The target is bacterial bS16, a protein of the small ribosomal subunit. The site on it combines strands, neighboring loops and the end of a helix, and the binder is a nanobody of 121 residues.

Target sequence: MPTRIRLRRTGRKGQGYFRIVVADQEMARDGRVVATLGHYDPRAKPAVIDVDADKARAWLSQGARPTDTVRSLLRQAGVLKGGAGGPAAPAASPAPPPE

Starting binder: QWQLVESGGGLVQAGGSLRLSCTASGRTISTYLMGWYRQTAGNEREWVAFIYATGMTNYADSVKGRFTISRDNAKNTVYLQMNSLKPEDTAVYYCARIGFSDYYDGGEYYWGQGTPVTVSS

Folding the sequences together gives this model.
Amino acid sequence: MPTRIRLRRTGRKGQGYFRIVVADQEMARDGRVVATLGHYDPRAKPAVIDVDADKARAWLSQGARPTDTVRSLLRQAGVLKGGAGGPAAPAASPAPPPE
Amino acid sequence: QWQLVESGGGLVQAGGSLRLSCTASGRTISTYLMGWYRQTAGNEREWVAFIYATGMTNYADSVKGRFTISRDNAKNTVYLQMNSLKPEDTAVYYCARIGFSDYYDGGEYYWGQGTPVTVSS
């Protein structure tokens, strides 16, 4: 089963605090957490992305697949470069929603 | 045990430059998000700049193009090069290590004691 890198809410509902985790099963929202890579606080001013870059890159190299949201966070923190995998379209992809 | 020590502050004329240093002892900073904040009397600390472990940087709009954050992992030190200084930049500048605590469900900041900067007109 492929592993996913995704956000897991960690505070009270509505507090907006997240862990960046590697989950054992891609299909389950409550999939077993195999590792924690960092944290994301979208409510901090400015928003804080705290990620262990070496650990994240190790999981990525082993085939862990980030969600679109996590991929954006990893790019913002400099773990990933701006290039996307897969076939390039002749026109640029739509910009991600502003956050 | 963490200690963050800022240095390099002082009095400078408008248009001048200063370089602030923040040296960590006890633990390495190479894997952490580090930042500079500043504070004037009676106000909350204001964010100035971030540097990620990857070397990616981000700046407050009020300092973009004038300030540069950098780090030297061999010296366990973060720098803030401040150019084209304005009187509005007058503040106590704090170095911070920004992390998270699952115990408190939020951000966990470790601060230095601050270094004062005064920019005269």

Numbering runs sequentially along each chain and follows no antibody scheme. At the start, the binder's framework residue Trp47 and its CDR2 loop cover target Pro46, Ile49, Ala77 and Gly78. CDR3 lies across target Gly11, Tyr17 and the strands around His39 and Val48.

All structures and binding effects here are computed, and none has been measured. Each mutant of the binder is compared with the baseline, the best design so far, and its mutations are kept only if it improves on that design.

## Mutant 1: Asp105 to Phe

Asp105 in CDR3 rests against target Gly11. Once Phe is introduced, the nanobody is predicted to become a much tighter binder. The ring lies against target Thr10 and may suit this loop because it is easier to bury than a charge without a partner. This mutant becomes the baseline.

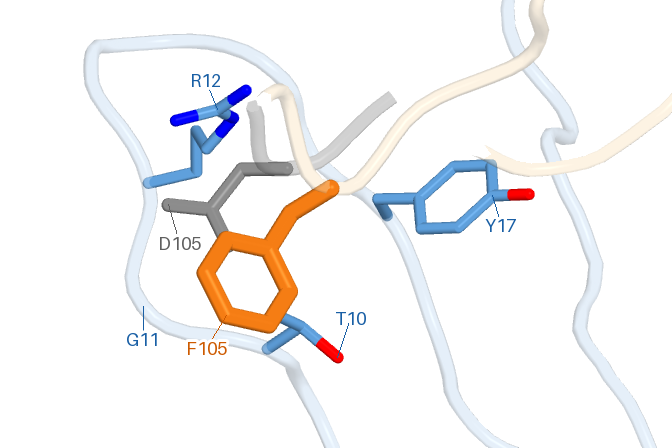
Asp105 (gray) to Phe (orange), with target Thr10, Gly11, Arg12 and Tyr17 in blue. These views use one predicted model apiece and draw its polar contacts as dashes; the text follows the consensus of the predictions, so the two can differ.

## Mutant 2: Gly99 to Asn

Gly99 in CDR3 only grazes target Asp50. My read on the prediction for Asn: probably a large loss in affinity. No reliable bound arrangement emerges. The loop may need glycine's small size or backbone freedom here.

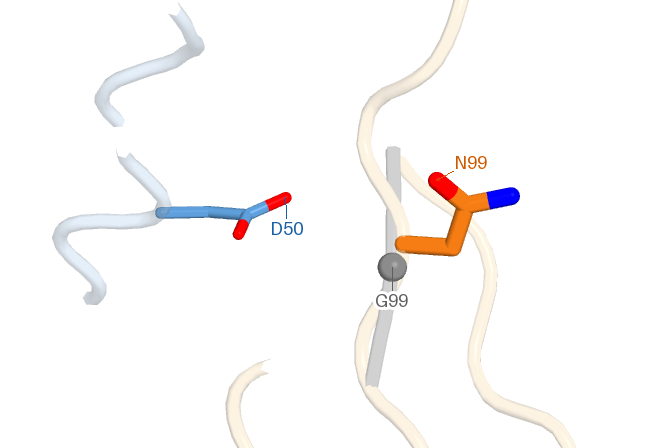
Gly99 to Asn, beside target Asp50.

## Mutant 3: Phe50 to His, Tyr103 to Glu, Gly106 to Leu

Phe50 in CDR2 sits on target Pro46. In CDR3, Tyr103 has no lasting target contact and Gly106 brushes target Tyr17. With all three mutations in place, the binder is expected to bind worse. The contacts are essentially unchanged, so they do not explain the loss or single out a mutation.

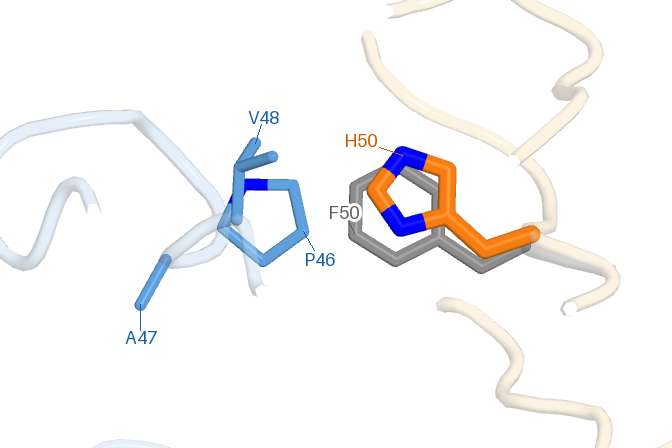
Phe50 to His, with target Pro46, Ala47 and Val48.

## Mutant 4: Thr54 to Ser

Thr54 in CDR2 hydrogen-bonds to the target's Ala77 backbone and touches its Gly78. Once Ser is introduced, predicted binding becomes much weaker. Ser keeps both contacts, but the binder shifts on the target. Threonine's methyl group may help steady this particular baseline's orientation.

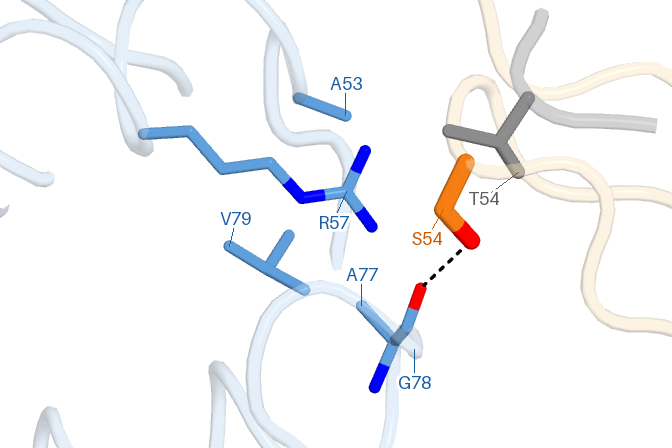
Thr54 to Ser, near target Ala77, Gly78 and Val79.

## Mutant 5: Tyr104 to Asp

Tyr104 in CDR3 makes marginal contact with target Gln15. For Asp, I read the computed result as a large loss in affinity. The binder moves, Asp104 skims target His39, and binder Phe105 trades target Thr10 for Arg19. Tyr104 may therefore help position the loop despite touching so little.

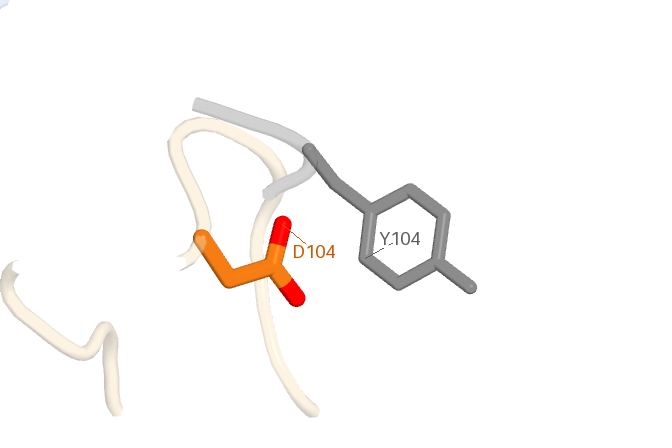
Tyr104 to Asp, with the old binder overlaid on the new pose and no target residue near enough to draw.

## Mutant 6: Phe50 to Gly

The Phe50 ring lies against target Pro46. With Gly in its place, the binder is predicted to bind far worse, and its position becomes uncertain. Aromatic rings pack well against proline, and removing this one probably takes away an anchor.

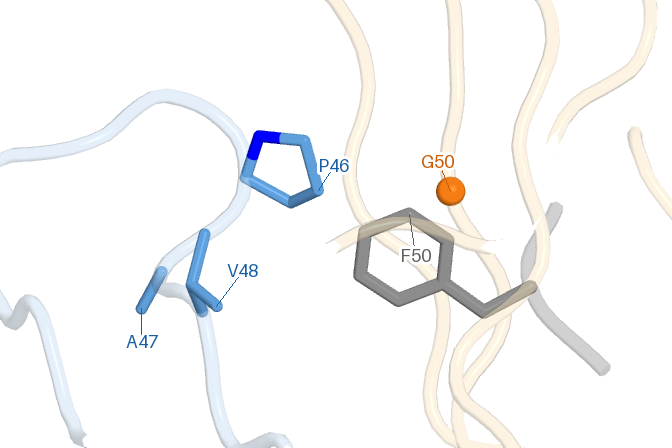
Phe50 to Gly, with target Pro46, Ala47 and Val48.

## Mutant 7: Ile98 to Ser

Ile98 in CDR3 contacts Val48 on a target strand. Once Ser is introduced, the modelled nanobody becomes a much weaker binder, with no dependable placement. A small polar side chain is probably poor cover for the nonpolar valine.

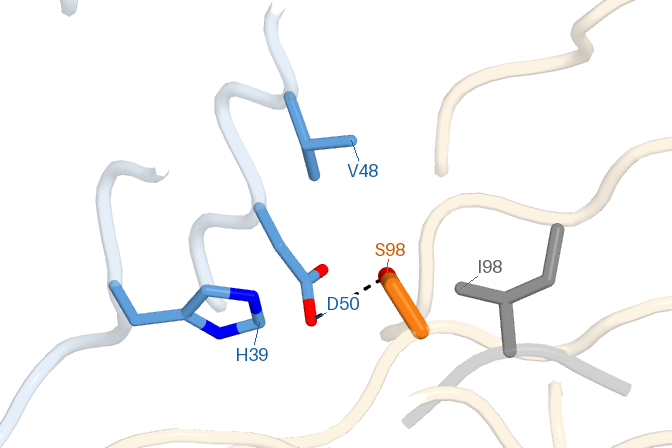
Ile98 to Ser, with target His39, Val48 and Asp50.

## Mutant 8: Phe100 to Leu

Phe100 in CDR3 leans on target Tyr17 and His39. My read on Leu: a predicted loss in affinity. Leu100 instead meets target Asp50, hydrogen-bonding to it through the binder backbone, while the pose shifts and binder Phe105 leaves target Thr10. A flat ring seems to suit the two target rings better than a branched chain does.

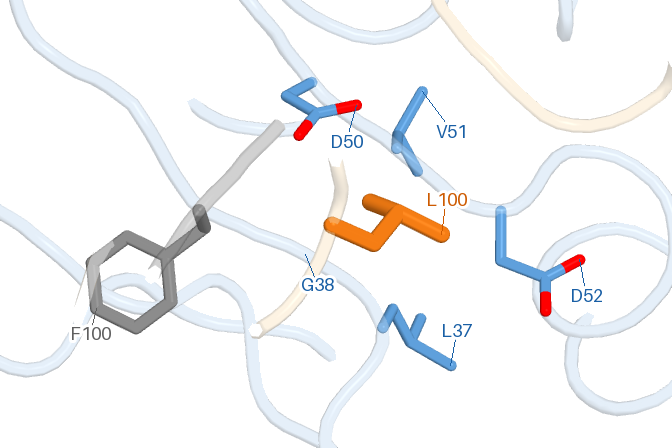
Phe100 to Leu, with the old binder overlaid on the new pose, near target Gly38, Asp50 and Asp52.

## Mutant 9: Tyr52 to Arg

Tyr52 in CDR2 covers target Ile49 and Ala77. With Arg in place, the binder is expected to bind far worse. No convincing complex is found, plausibly because a flexible, charged side chain fits this nonpolar patch poorly.

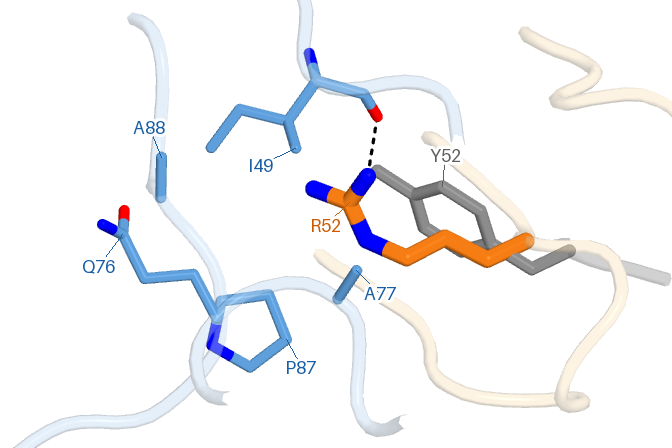
Tyr52 to Arg, near target Ile49, Gln76 and Ala77.

## Mutant 10: Phe105 to Tyr

Phe105 touches target Thr10. Once Tyr is introduced, predicted binding is neither appreciably tighter nor weaker. The ring now rests on target Gly11, and the added hydroxyl appears to offer little. The baseline keeps Phe.

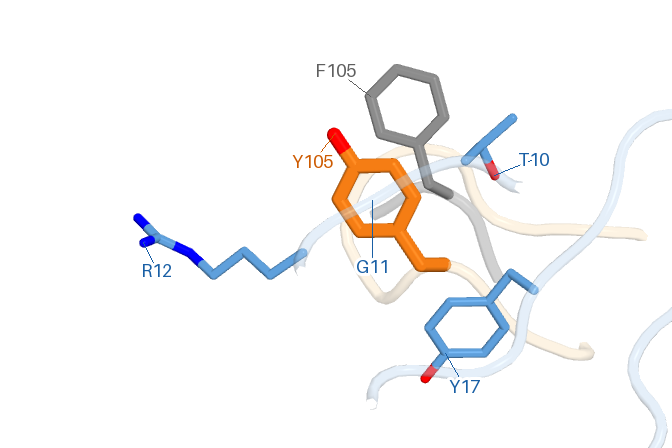
Phe105 to Tyr, with target Thr10, Gly11, Arg12 and Tyr17.

## Mutant 11: Met56 to Ser, Phe100 to Trp, Gly106 to Glu

Met56 in CDR2 lies over target Ala77 and Gly78, Phe100 meets target Tyr17 and His39, and Gly106 grazes that same tyrosine. I read the prediction for this trio as a large loss in affinity. Ser56 hydrogen-bonds to the target's Gln76 backbone, Trp100 keeps both ring contacts and adds a hydrogen bond to target His39, and Glu106 stays peripheral. New hydrogen bonds need not repay lost packing or added bulk, though the cause is not isolated here.

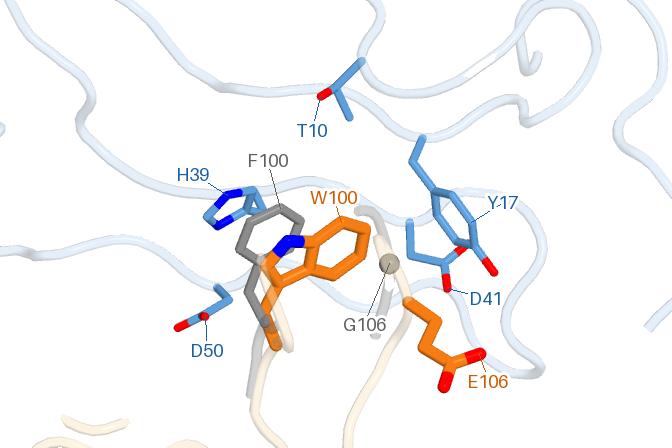
Phe100 to Trp and Gly106 to Glu, near target Tyr17, His39 and Asp41.

## Mutant 12: Tyr52 to Phe, Thr54 to Ser, Tyr104 to Asp

Tyr52 contacts target Ile49 and Ala77, Thr54 engages target Ala77 and Gly78, and Tyr104 brushes target Gln15. With these mutations in place, the binder is predicted to bind far worse and cannot be placed reliably. Ser54 and Asp104 each hurt this baseline alone, so we learn little about Phe52.

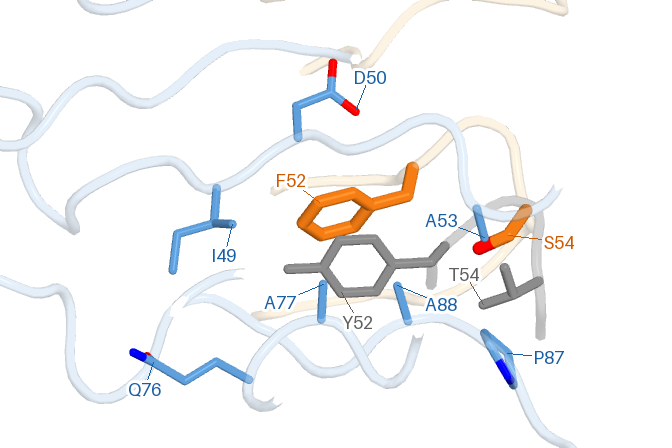
Tyr52 to Phe and Thr54 to Ser, near target Ile49, Gln76 and Ala77.

## Mutant 13: Phe100 to Asp

Phe100 sits against target Tyr17 and His39. Once Asp is introduced, the nanobody is predicted to become a weaker binder. The Asp100 backbone hydrogen-bonds to target Asp50 and the binder resettles: Tyr103 reaches target Thr36 and Gly38, Tyr104 reaches target Arg19, and Phe105 loses target Thr10. As with Leu, the new contacts apparently cannot replace the ring.

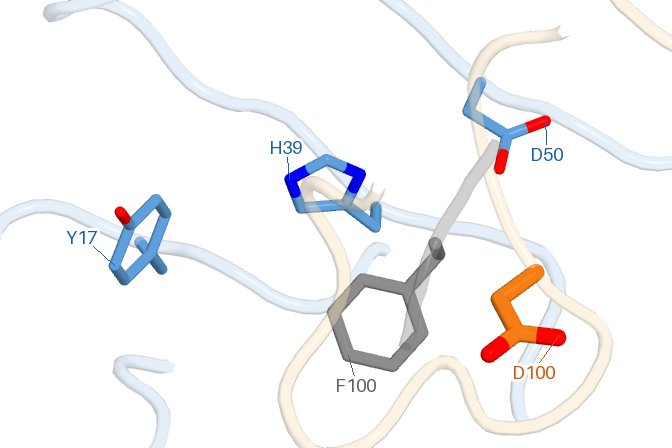
Phe100 to Asp, with target Tyr17, His39 and Asp50.

## Mutant 14: Gly107 to Pro

Gly107 in CDR3 scarcely reaches target Asp41. My read on the prediction for Pro: probably a gain in affinity. Its ring fits against target Asp41 and Val48, and its restricted backbone may also steady the loop. The new baseline carries Phe105 and Pro107.

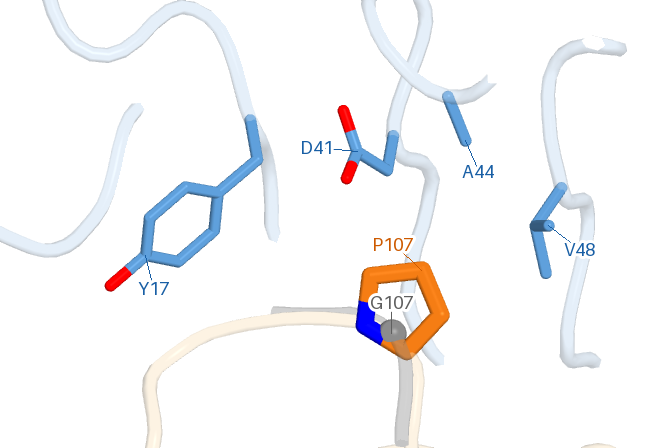
Gly107 to Pro, with target Tyr17, Asp41, Ala44 and Val48.

## Mutant 15: Thr54 to Ile, Asn58 to Phe, Pro107 to Asn

Thr54 hydrogen-bonds to target Ala77, Asn58 in CDR2 has no stable target partner, and Pro107 contacts target Asp41 and Val48. With all three replaced, the binder is expected to bind far worse, and no trustworthy pose results. Losing the hydroxyl at 54 or the proline ring could contribute, but the effects cannot be separated.

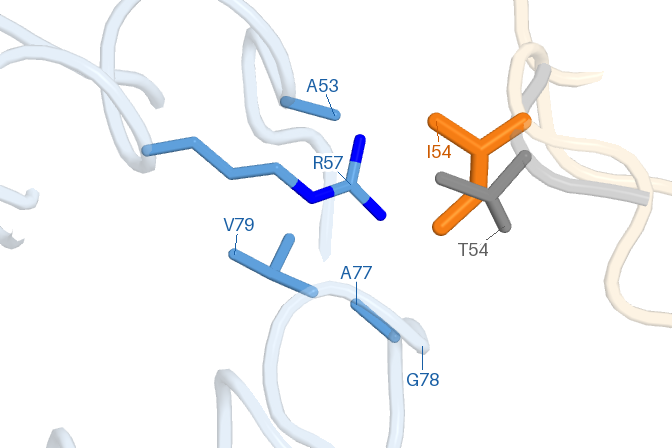
Thr54 to Ile, near target Ala77, Gly78 and Val79.

## Mutant 16: Leu33 to Gln, Tyr52 to His, Gly106 to Tyr

Leu33 in CDR1 lightly touches target Val48 and Ile49, Tyr52 covers target Ile49 and Ala77, and Gly106 now skims target Asp41. Once the three mutations are introduced, computed binding becomes much weaker, with no well-defined complex. Added polarity over nonpolar target residues is one possible cause, and crowding at 106 is another.

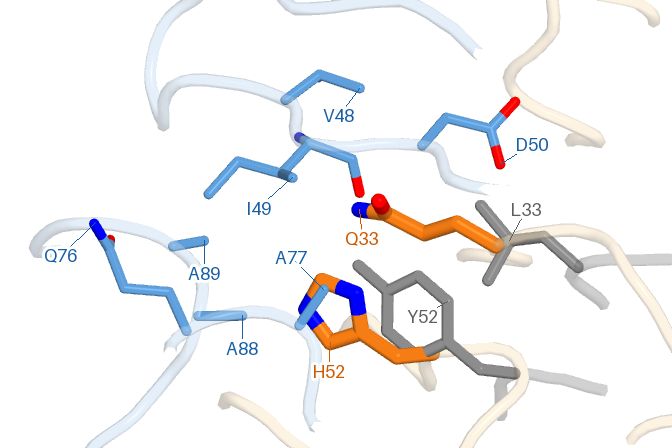
Tyr52 to His and Leu33 to Gln, near target Val48, Ile49 and Ala77.

## Mutant 17: Thr54 to Ser, Ile98 to Leu, Phe105 to Asp

Thr54 engages target Ala77 and Gly78, Ile98 contacts target Val48, and Phe105 now lies on target Gly11 and Tyr17. My read on this combination: a predicted gain in affinity, making it the baseline.

Ser54 and Leu98 preserve the earlier contacts as the pose shifts. Asp105 touches target Thr10, hydrogen-bonds to the target's Gly11 backbone through both backbone and side chain, and forms a salt bridge with target Arg19. In CDR1, Thr31 reaches target Asp52, while Leu33 meets target Val48 and makes a backbone hydrogen bond to target Asp50. Binder Pro107 loses target Val48.

Ser54 and Asp105 each fare much worse in earlier backgrounds. The shifted pose may account for the difference, partly by giving the aspartate partners, but no single mutation can take the credit.

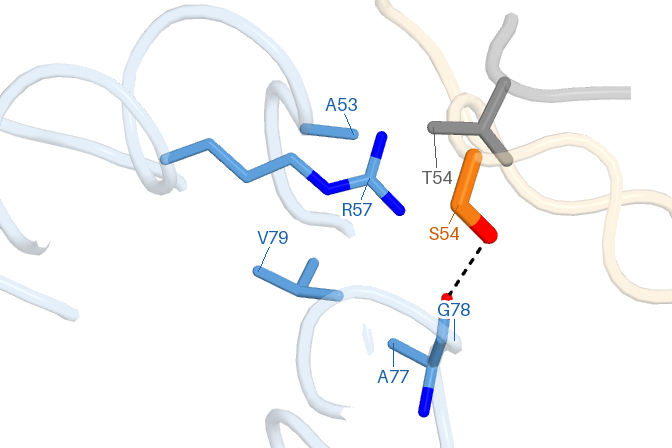
Thr54 to Ser, with target Ala53, Arg57, Ala77 and Gly78.

## What the target wants

The best design is mutant 17, predicted to bind far better than the start. It carries Thr54 to Ser, Ile98 to Leu and Gly107 to Pro, with position 105 back at Asp.

Final binder: QWQLVESGGGLVQAGGSLRLSCTASGRTISTYLMGWYRQTAGNEREWVAFIYASGMTNYADSVKGRFTISRDNAKNTVYLQMNSLKPEDTAVYYCARLGFSDYYDGPEYYWGQGTPVTVSS

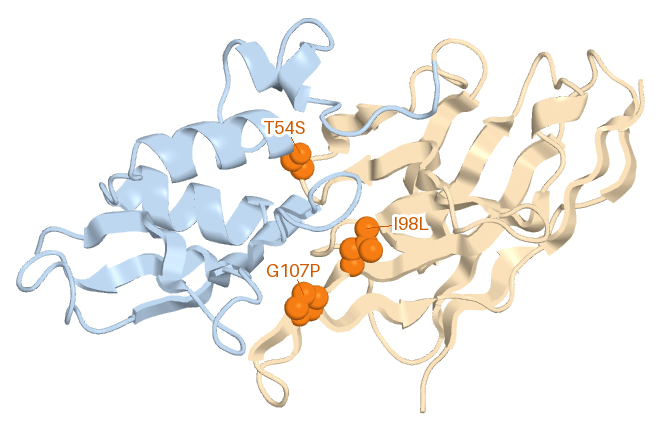
The final complex, with the target pale blue, the binder pale orange and side chains that differ from the start as orange spheres.

The predictions favor a nonpolar, largely aromatic core: binder Trp47 and Phe50 on target Pro46, Tyr52 on target Ile49 and Ala77, a branched hydrophobe at 98 on target Val48, and Phe100 beside target His39. Within CDR3 they also favor Gly99, Tyr104, and a proline at 107 next to target Asp41.

At the edges, the preferences depend on the pose. Binder position 54 suits a small side chain with a hydroxyl for the target's Ala77 backbone, though Ser succeeds only in combination. Position 105 suits either an aromatic ring or an Asp that can reach target Gly11 and Arg19. In the final model, binder Asp102 also pairs with that arginine.

The predictions argue against stripping the core of its rings, putting polar or charged groups over the nonpolar patches, and assuming that a residue with little target contact is free to change.